The target was a bacterial recombinase.

Target sequence: MTLPLRFRPEVVGDLQAGADWYDARRAGLGGEFLEECQAALDGIAKLPQQGTVQPDGLRSVRVRRFPYVIHFRIESSAIVVFAILFGGRDPSAWRDRV

Starting nanobody binder, numbered sequentially along the chain: QVQLQESGGGLVQPGGSLRLSCAASGSISGVSSLGWYRQAPGKQREPVAISIGSKTLLYAEPVKGRFTISRDNAQNKVYLQMNSLKPEDTAVYYCWLRMKGASGGSWGQGTQVTVSS

Structure prediction before any mutation:
């Protein structure tokens, strides 16, 4: 019943940049950030329709504890995650990944 | 600090398989993420297969369904099984990991994979 997650290649960089940023604030915080990202991705995989929906059908969910947003779309065979970015970023930060 | 050493690279024909191994000098039970990157000549290093936390796996689109990342915490090893290899997979493959609590990550020295007739 669960569609597989697929990831645009830039998402690994998003996660690593976030983890590095939080580790610079406090050692170990980057690992906590990654764990919350994992939990949010698990939630998307289980219930993809719960995310906030934009008019163009793109979806987002917020990562707990951290002001990051996971941006994704639902395709017939997969859920495509195209960005995991700080929530205040302009949509242009990921528009060419869609 | 954790040292990483890759092995298992080599020359293989298109359609063939290779299994890369990455030996870590210390426990990998405490990693927050680990995986494999590759760098082809003239290109930037790019992610191939990354494990985040305990169970989230991210694969680059060109390798999805063909490559599988795995690990053996008891032996402190990370693996990349590469099937149905194509000439486009030719690159130096690097093992990488980030320990919980560490700033940044650790890289291996790389192993060459060449897919050619």
């Amino acid at each position: 019943m669960t569609l597989p997650l697929r990831f645009r290649p830039e998402v690994v960089g998003d996660l690593q940049a976030g983890a590095d940023w939080y580790d610079a604030r406090r050692a170990g915080l980057g690992g906590e950030f990654l764990e919350e990202c994992q939990a949010a991705l698990d939630g998307i995989a289980k219930l993809p329709q719960q995310g906030t929906v934009q008019p163009d059908g793109l979806r987002s969910v917020r990562v707990r504890r951290f002001p990051y947003v996971i941006h994704f779309r639902i395709e017939s065979s997969a859920i495509v995650v195209f960005a995991i970015l700080f929530g205040g970023r302009d949509p242009s930060a990921w528009r060419d990944r869609v | 600090q954790v040292q990483l050493q890759e092995s298992g690279g080599g020359l293989v024909q298109p359609g063939g398989s290779l299994r890369l191994s990455c030996a870590a000098s210390g426990s990998i039970s405490g990693v927050s993420s680990l995986g494999w990157y590759r760098q082809a000549p003239g290109k930037q290093r790019e992610p191939v297969a990354i494990s985040i936390g305990s169970k989230t796996l991210l694969y680059a689109e060109p390798v999805k369904g063909r490559f599988t990342i795995s690990r053996d915490n008891a032996q402190n090893k990370v693996y990349l099984q590469m099937n149905s290899l194509k000439p486009e997979d030719t690159a130096v493959y690097y093992c990488w990991l980030r320990m919980k609590g560490a700033s940044g990550g650790s890289w291996g020295q790389g192993t060459q994979v060449t897919v050619s007739s």

All structures and binding outcomes were estimated computationally, and none was measured.

## Round 1

The binder received Ser54His in CDR2 and Ser103Asn and Gly104His in CDR3. Ser54 had made a backbone hydrogen bond to target Gln38, while Ser103 and Gly104 had grazed target Asp23 and Asp20, respectively. The binder bearing these swaps was predicted to engage the target less tightly than the running best, here the starting design. It could not be placed reliably on the target, so the cause remained unclear.

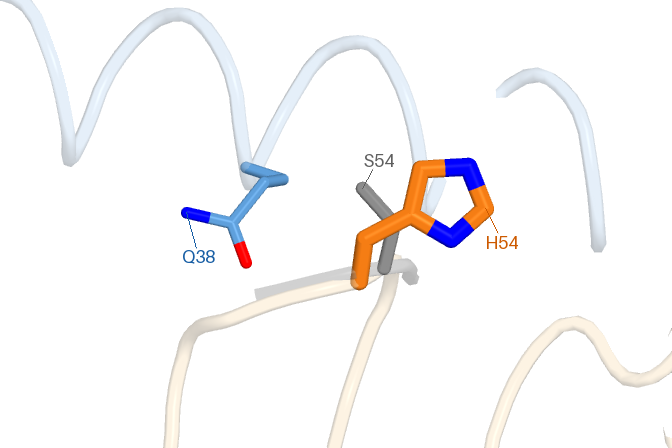
Ser54His beside target Gln38, with the old side chain in gray, the new one in orange and the target in blue. Dashes in these pictures mark polar contacts in a single prediction; a bond that most other predictions lack is treated as absent in the text.

## Round 2

Ser103Ile and Gly105Leu altered CDR3, where Ser103 had brushed target Asp23 and Gly105 had lacked a consistent partner. The predictions suggested no real difference in affinity, and the starting design was retained. Ile103 made no lasting contact and Leu105 only just reached target Gln16, so the larger side chains probably buried little extra surface.

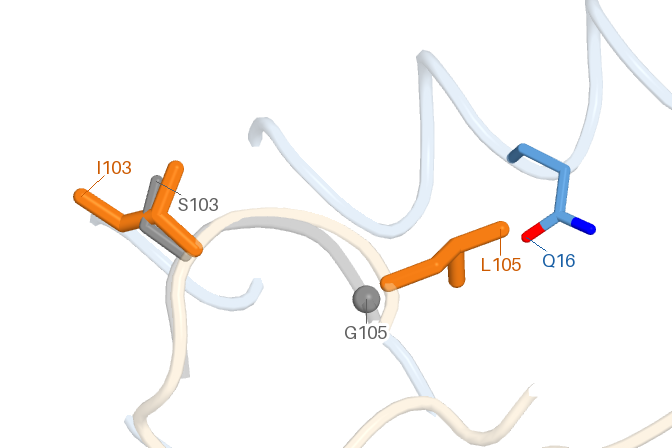
Ser103Ile and Gly105Leu with target Gln16, the old binder superposed on the new pose.

## Round 3

Ser33His in CDR1 was paired with Ser54Asn. Ser33 had lightly touched target Leu34, and Ser54 had its backbone hydrogen bond to target Gln38. In the presence of these swaps, modelled binding appeared diminished. No dependable bound structure emerged to show which was responsible.

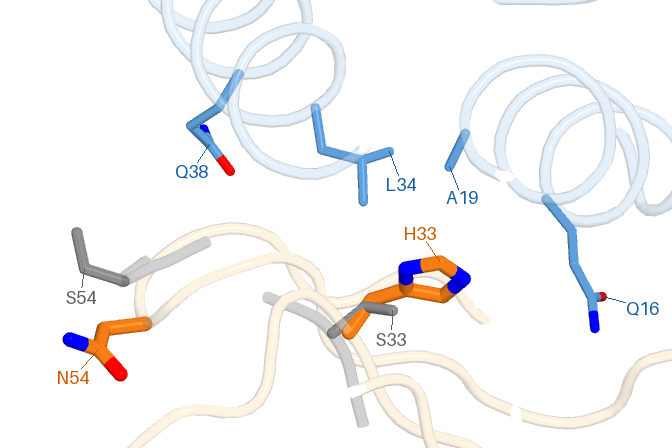
Ser33His and Ser54Asn with target Gln16, Ala19, Leu34 and Gln38.

## Round 4

Thr56Asn replaced a CDR2 residue that lay against target Gln38 and made a backbone hydrogen bond to it, while Ser103Met changed the slight contact with target Asp23. The result was a looser predicted binder than the running best. Its position on the target was uncertain, leaving no contacts to explain the loss.

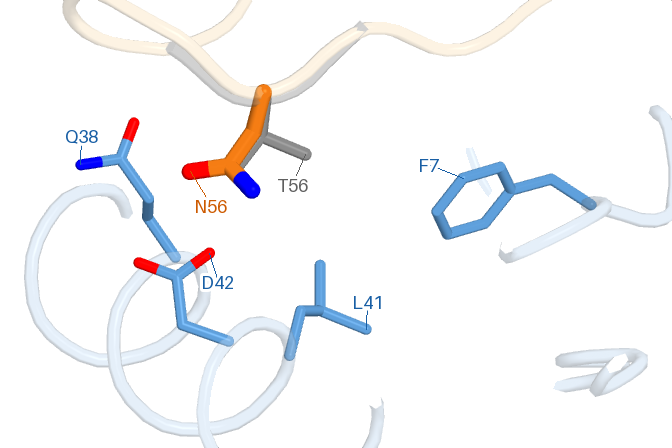
Thr56Asn superposed on the earlier pose, with target Phe7, Gln38, Leu41 and Asp42.

## Round 5

Thr56Ser trimmed the same neighbour of target Gln38, and Arg98Met replaced a CDR3 arginine that rested on target Ala19 and formed salt bridges with target Asp20 and Asp23. For predicted binding, the pair was harmful. The complex could not be modelled with confidence. Methionine cannot pair with acidic side chains, which offered a plausible cause, although its effect was not isolated.

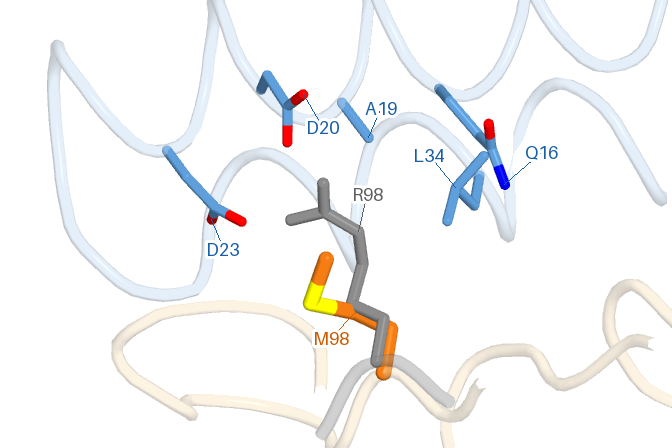
Arg98Met superposed on the earlier pose, with target Ala19, Asp20 and Asp23.

## Round 6

Ile52Val in CDR2 was combined with Ser103Ile. Ile52 had leaned on target Leu15, and Ser103 had scarcely reached target Asp23. Predicted binding by this variant far surpassed that of the running best, and both swaps were carried forward.

Val52 kept target Leu15 and added target Leu34, Ile103 settled against target Asp23 and Ala24, and binder Arg98 gained a hydrogen bond to target Gln16. The smaller valine may have allowed a closer hydrophobic fit while isoleucine extended the covered surface, but neither swap was tested alone.

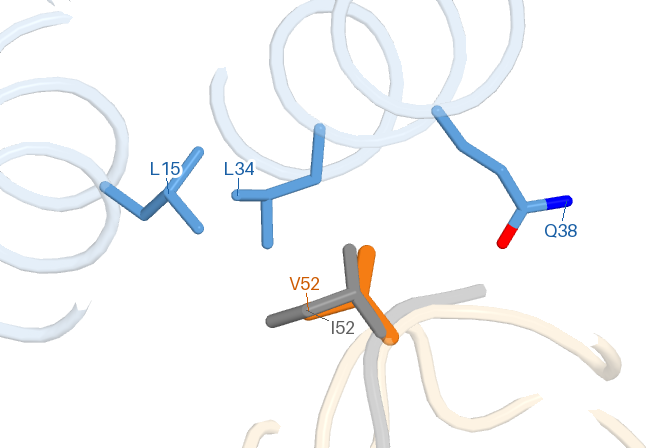
Ile52Val with target Leu15, Leu34 and Gln38.

## Round 7

Ser32Ala and Gly105Leu were made on the new running best, in which Ser32 of CDR1 sat against target Gly31 and Gly105 had no regular contact. The binder bearing them was predicted to engage the target less tightly and was set aside. Ala32 still met target Gly31 and Leu105 skimmed target Gln16, but binder Ile103 lost target Ala24. The pair seemed to cost some packing while adding little.

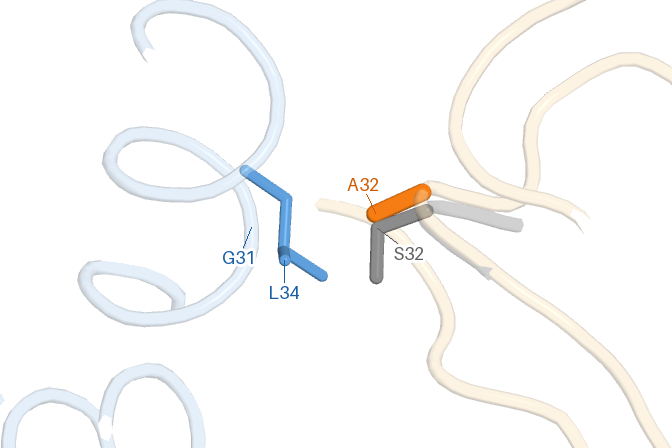
Ser32Ala with target Gly31 and Leu34.

## Round 8

Ser32Ala and Gly105Leu were tried with Ser33Leu, which replaced a serine in glancing contact with target Gln16 and Leu34. The predictions pointed to a large gain in affinity, and all three swaps entered the running best.

Leu33 nestled against target Leu15, Gln16 and Leu34, Ala32 met target Leu34, and Leu105 lay on target Gln16. In the binder framework, Tyr37 gained packing with target Val12, and Pro47 with target Phe7 and Pro9, although binder Trp96 and Arg98 lost their contacts with target Gln16. Only Ser33Leu distinguished this variant from that of round 7, so it accounted for the difference. Leucine probably filled a hydrophobic space between two target helices that serine was too small and polar to occupy.

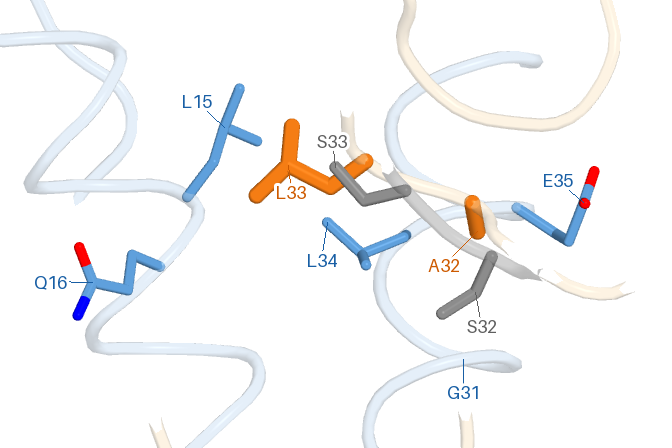
Ser33Leu and Ser32Ala with target Leu15, Gln16, Gly31 and Leu34.

## Round 9

Lys55Ser and Ile103Thr came next. Lys55 in CDR2 had engaged target Gln38 through packing and a backbone hydrogen bond, and Ile103 had lain against target Asp20 and Asp23. With these swaps, modelled binding appeared enhanced, and both were kept.

Ser55 only brushed target Gln38, Thr103 retained target Asp23, and binder Lys100 gained packing and a salt bridge with target Glu35. Binder Ser54 and Gly104 lost backbone hydrogen bonds, and Thr56 lost its packing with target Gln38. The salt bridge, and a more polar residue beside the target's aspartates, may have outweighed these losses.

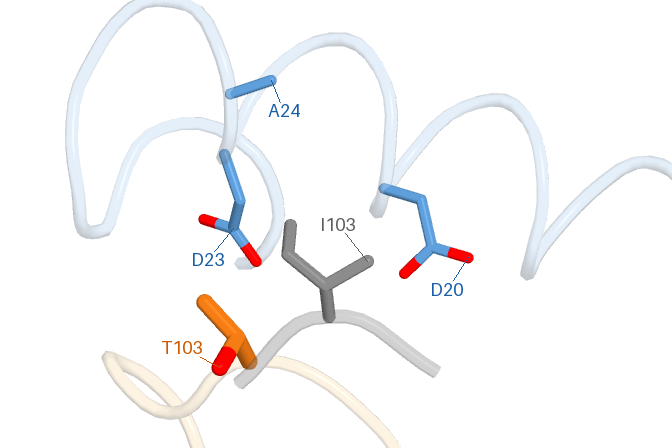
Ile103Thr with target Asp20, Asp23 and Ala24.

## Round 10

Gly53His added a side chain where CDR2 had grazed target Gln38, and Trp96His replaced a CDR3 residue resting on target Val12. The resulting binder was computed to be looser than the running best. His53 hydrogen-bonded to target Glu35 and met target Gln38, but His96 had no stable partner. The binder shifted, separating its Leu33 from target Leu15 and its Pro47 from target Phe7 and Pro9. The new contacts apparently did not repay the lost hydrophobic packing.

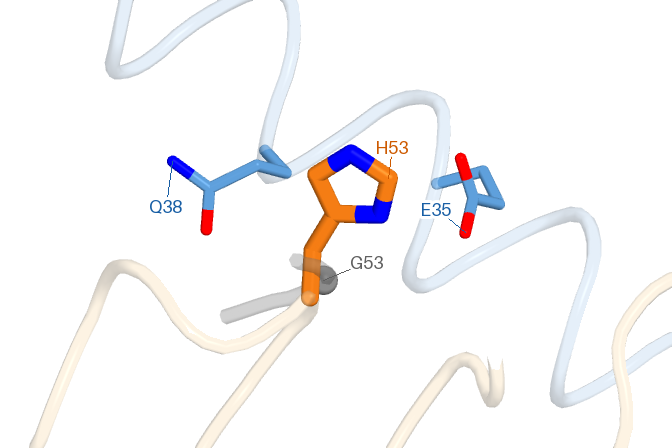
Gly53His with target Glu35 and Gln38.

## Round 11

Leu33Ser restored serine at the position lying against target Leu15 and Gln16, and Gly53Leu enlarged the glycine near target Gln38. For predicted binding, the combination was very harmful. Ser33 merely grazed target Leu34, while Leu53 reached target Glu35. The binder moved, and its Pro47 and Ile50 both lost target Phe7. The loss agreed with the role inferred for Leu33 in round 8, though bulk at position 53 may also have displaced the binder.

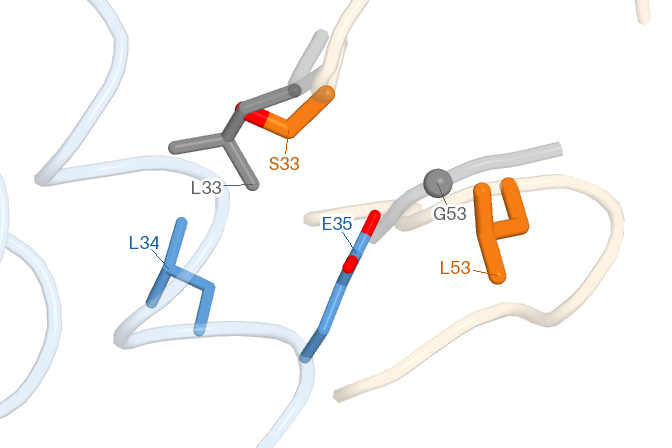
Leu33Ser and Gly53Leu with target Leu34 and Glu35, the old binder superposed on the new pose.

## Round 12

Ile50Leu and Tyr59Trp both lay in CDR2. Ile50 had contacted target Phe7 and Val12, and the Tyr59 backbone had hydrogen-bonded to the backbone of target Leu5 and Phe7. Predicted binding by the variant trailed that of the running best. Both new residues preserved those interactions, and binder Ser55 gained a hydrogen bond to target Gln38, so the contacts did not explain the decline.

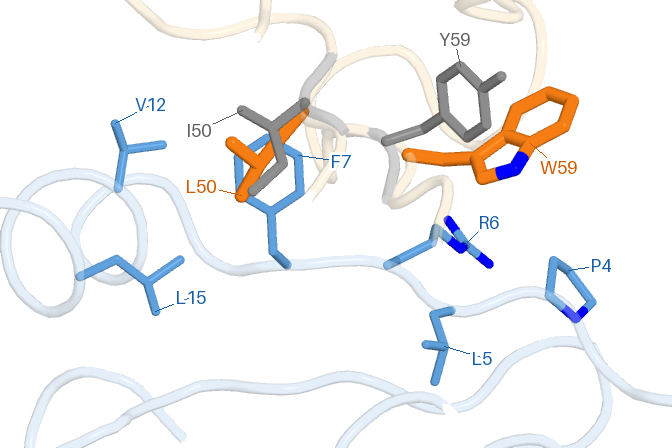
Tyr59Trp and Ile50Leu with target Leu5, Phe7 and Val12.

## Round 13

Gly53Leu, Leu57Thr and Arg98His were introduced together. Gly53 and Leu57 had lightly touched target Gln38 and Leu5, respectively, whereas Arg98 had engaged target Gln16, Ala19, Asp20 and Asp23. The binder bearing these swaps was predicted to hold the target far less tightly than the running best.

His98 made only a hydrogen bond to target Asp20. Leu53 lay against target Glu35 and Gln38, Thr57 stayed marginal, and binder Val52 lost target Leu41. Shorter and mostly uncharged, histidine probably could not replace the arginine's salt bridges, although crowding at position 53 was also possible.

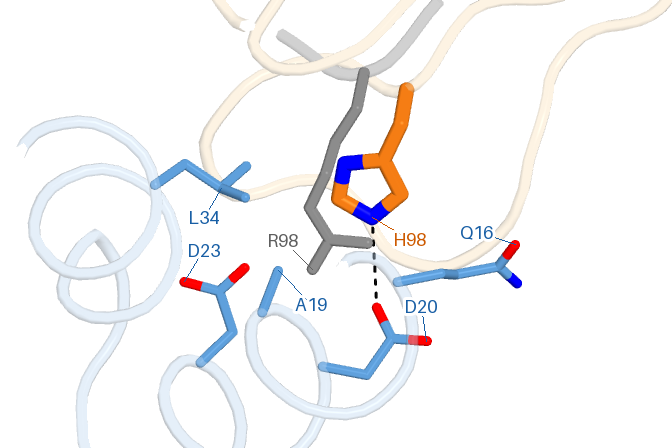
Arg98His with target Gln16, Ala19, Asp20 and Asp23.

## Round 14

This round combined Leu33Ile, Leu58Phe and Gly101Ile. Leu33 had met target Leu15 and Gln16, Leu58 in CDR2 had sat among target Leu5, Phe7, Leu41 and Val81, and Gly101 in CDR3 had skimmed target Gly28. The predictions indicated a large loss in affinity. No trustworthy bound arrangement was found. All three replacements were hydrophobic, suggesting that shape mattered as well as nonpolar character.

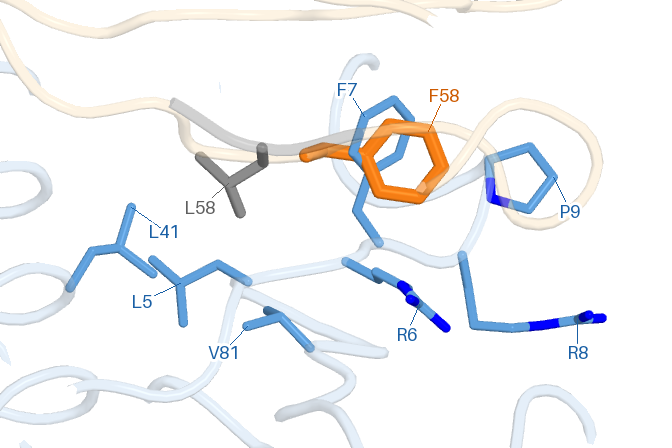
Leu58Phe superposed on the earlier pose, with target Leu5, Phe7, Leu41 and Val81.

## Round 15

Leu33Val shortened the side chain facing target Leu15 and Gln16, and Tyr59Val changed the residue whose backbone paired with target Leu5 and Phe7. In their presence, modelled binding appeared greatly diminished. The binder's placement was unresolved. Valine may have lacked the reach of leucine at position 33, but the two effects could not be separated.

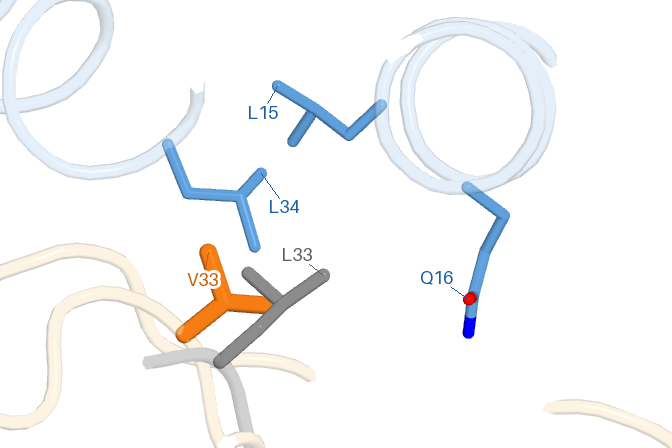
Leu33Val with target Leu15, Gln16 and Leu34.

## Round 16

Ser54His and Gly104Tyr enlarged residues that had brushed target Gln38 and Asp20, respectively, while Tyr59Ile altered the backbone partner of target Leu5 and Phe7. The result was a far looser predicted binder than the running best, with no reliable structure to interpret. As in round 15, a β-branched residue had replaced Tyr59, but the accompanying swaps again prevented any assignment of cause.

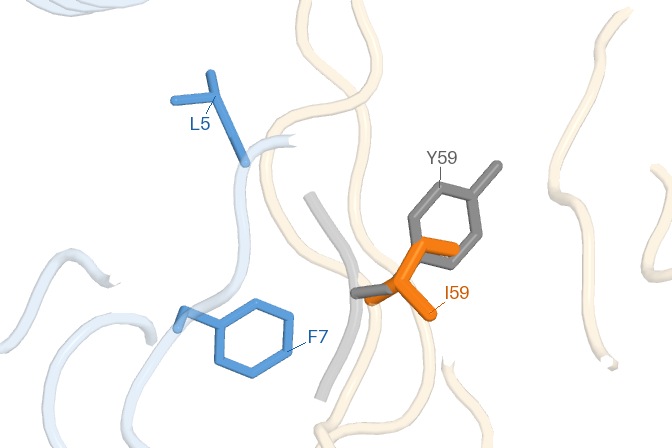
Tyr59Ile superposed on the earlier pose, with target Leu5 and Phe7.

## Round 17

Leu58Tyr changed the residue seated among target Leu5, Phe7, Leu41 and Val81, and Thr103Val removed a hydroxyl beside target Asp23. For computed binding, the swaps were strongly detrimental. The binder repositioned, with Tyr58 on target Val12 and Val103 on target Ala27. Its Leu33 lost target Leu15, and its Pro47 lost target Phe7 and Pro9. The hydrophobic pocket may have been too small for an aromatic ring at position 58, a reading consistent with round 14.

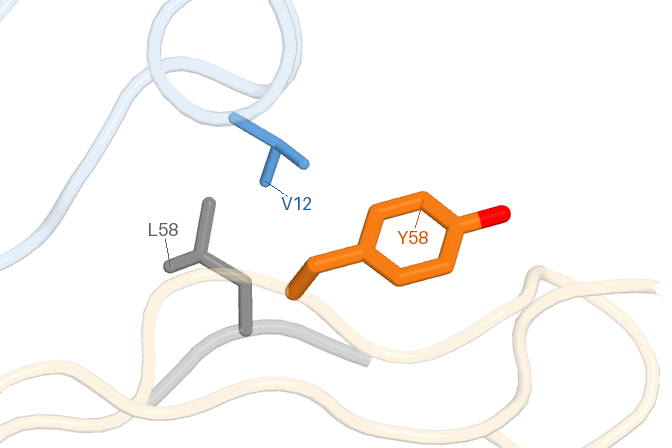
Leu58Tyr with target Val12, the old binder superposed on the new pose.

## Round 18

Ile50Tyr, Thr56Ala and Arg98Lys were made together. Ile50 had rested on target Phe7 and Val12, Thr56 had touched target Leu41 and hydrogen-bonded to target Asp42, and Arg98 had bridged target Asp20 and Asp23. Predicted binding by this variant fell far behind that of the running best. No credible complex was obtained. Crowding by tyrosine, loss of the threonine hydroxyl and lysine's more limited hydrogen bonding were all possible causes.

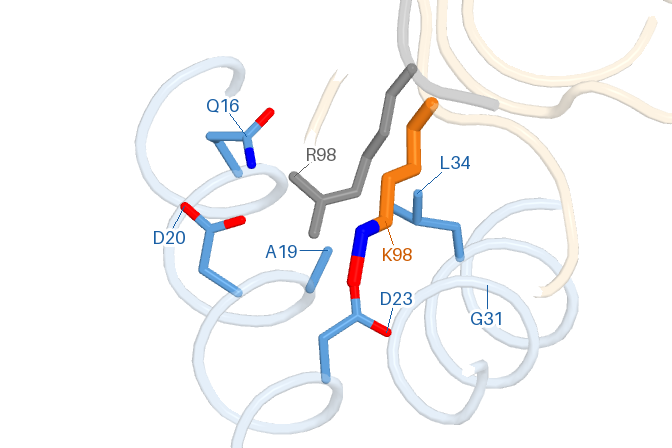
Arg98Lys with target Gln16, Ala19, Asp20 and Asp23.

## What the predictions favored

The best design overall was that of round 9, predicted to bind far better than the start. It carried Ser32Ala, Ser33Leu, Ile52Val, Lys55Ser, Ser103Thr and Gly105Leu.

Final sequence: QVQLQESGGGLVQPGGSLRLSCAASGSISGVALLGWYRQAPGKQREPVAISVGSSTLLYAEPVKGRFTISRDNAQNKVYLQMNSLKPEDTAVYYCWLRMKGATGLSWGQGTQVTVSS

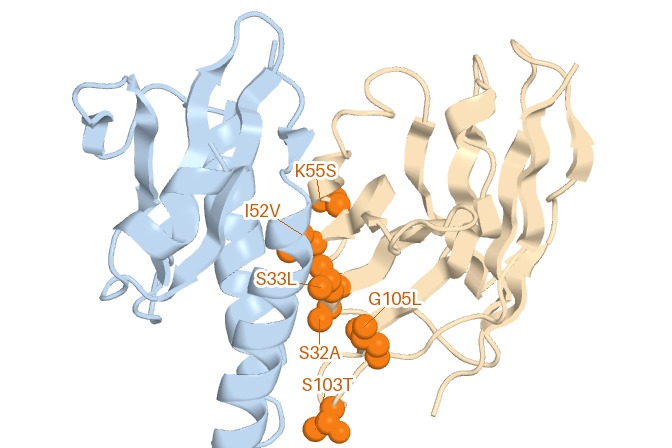
The final complex, with the target in pale blue, the binder in pale orange and the side chains that differ from the start as orange spheres.

The predictions favored closely fitted aliphatic side chains on the target's hydrophobic face. The clearest case was binder Leu33, against target Leu15 and Gln16. Binder Leu58 occupied the pocket of target Leu5, Phe7, Leu41 and Val81, Ile50 and Pro47 covered target Phe7 and Val12, and Val52 met target Gln38 and Leu41.

Around this core, the favored design offered complementary polar groups. Binder Arg98 paired with target Asp20 and Asp23, Lys100 with target Glu35, Glu61 with target Arg6, and Thr56 with target Asp42, while the Tyr59 backbone bonded to the target strand at Leu5 and Phe7.

The predictions disfavored variants with serine or β-branched residues in place of binder Leu33, aromatic rings at positions 50 or 58, bulk at Gly53, or replacements for Thr56, Tyr59 or Arg98. Because those swaps came in combinations, most of these cautions remained tentative. On the whole, the modelled target preferred a snug aliphatic core bordered by matching charges, with little room for added bulk in CDR2.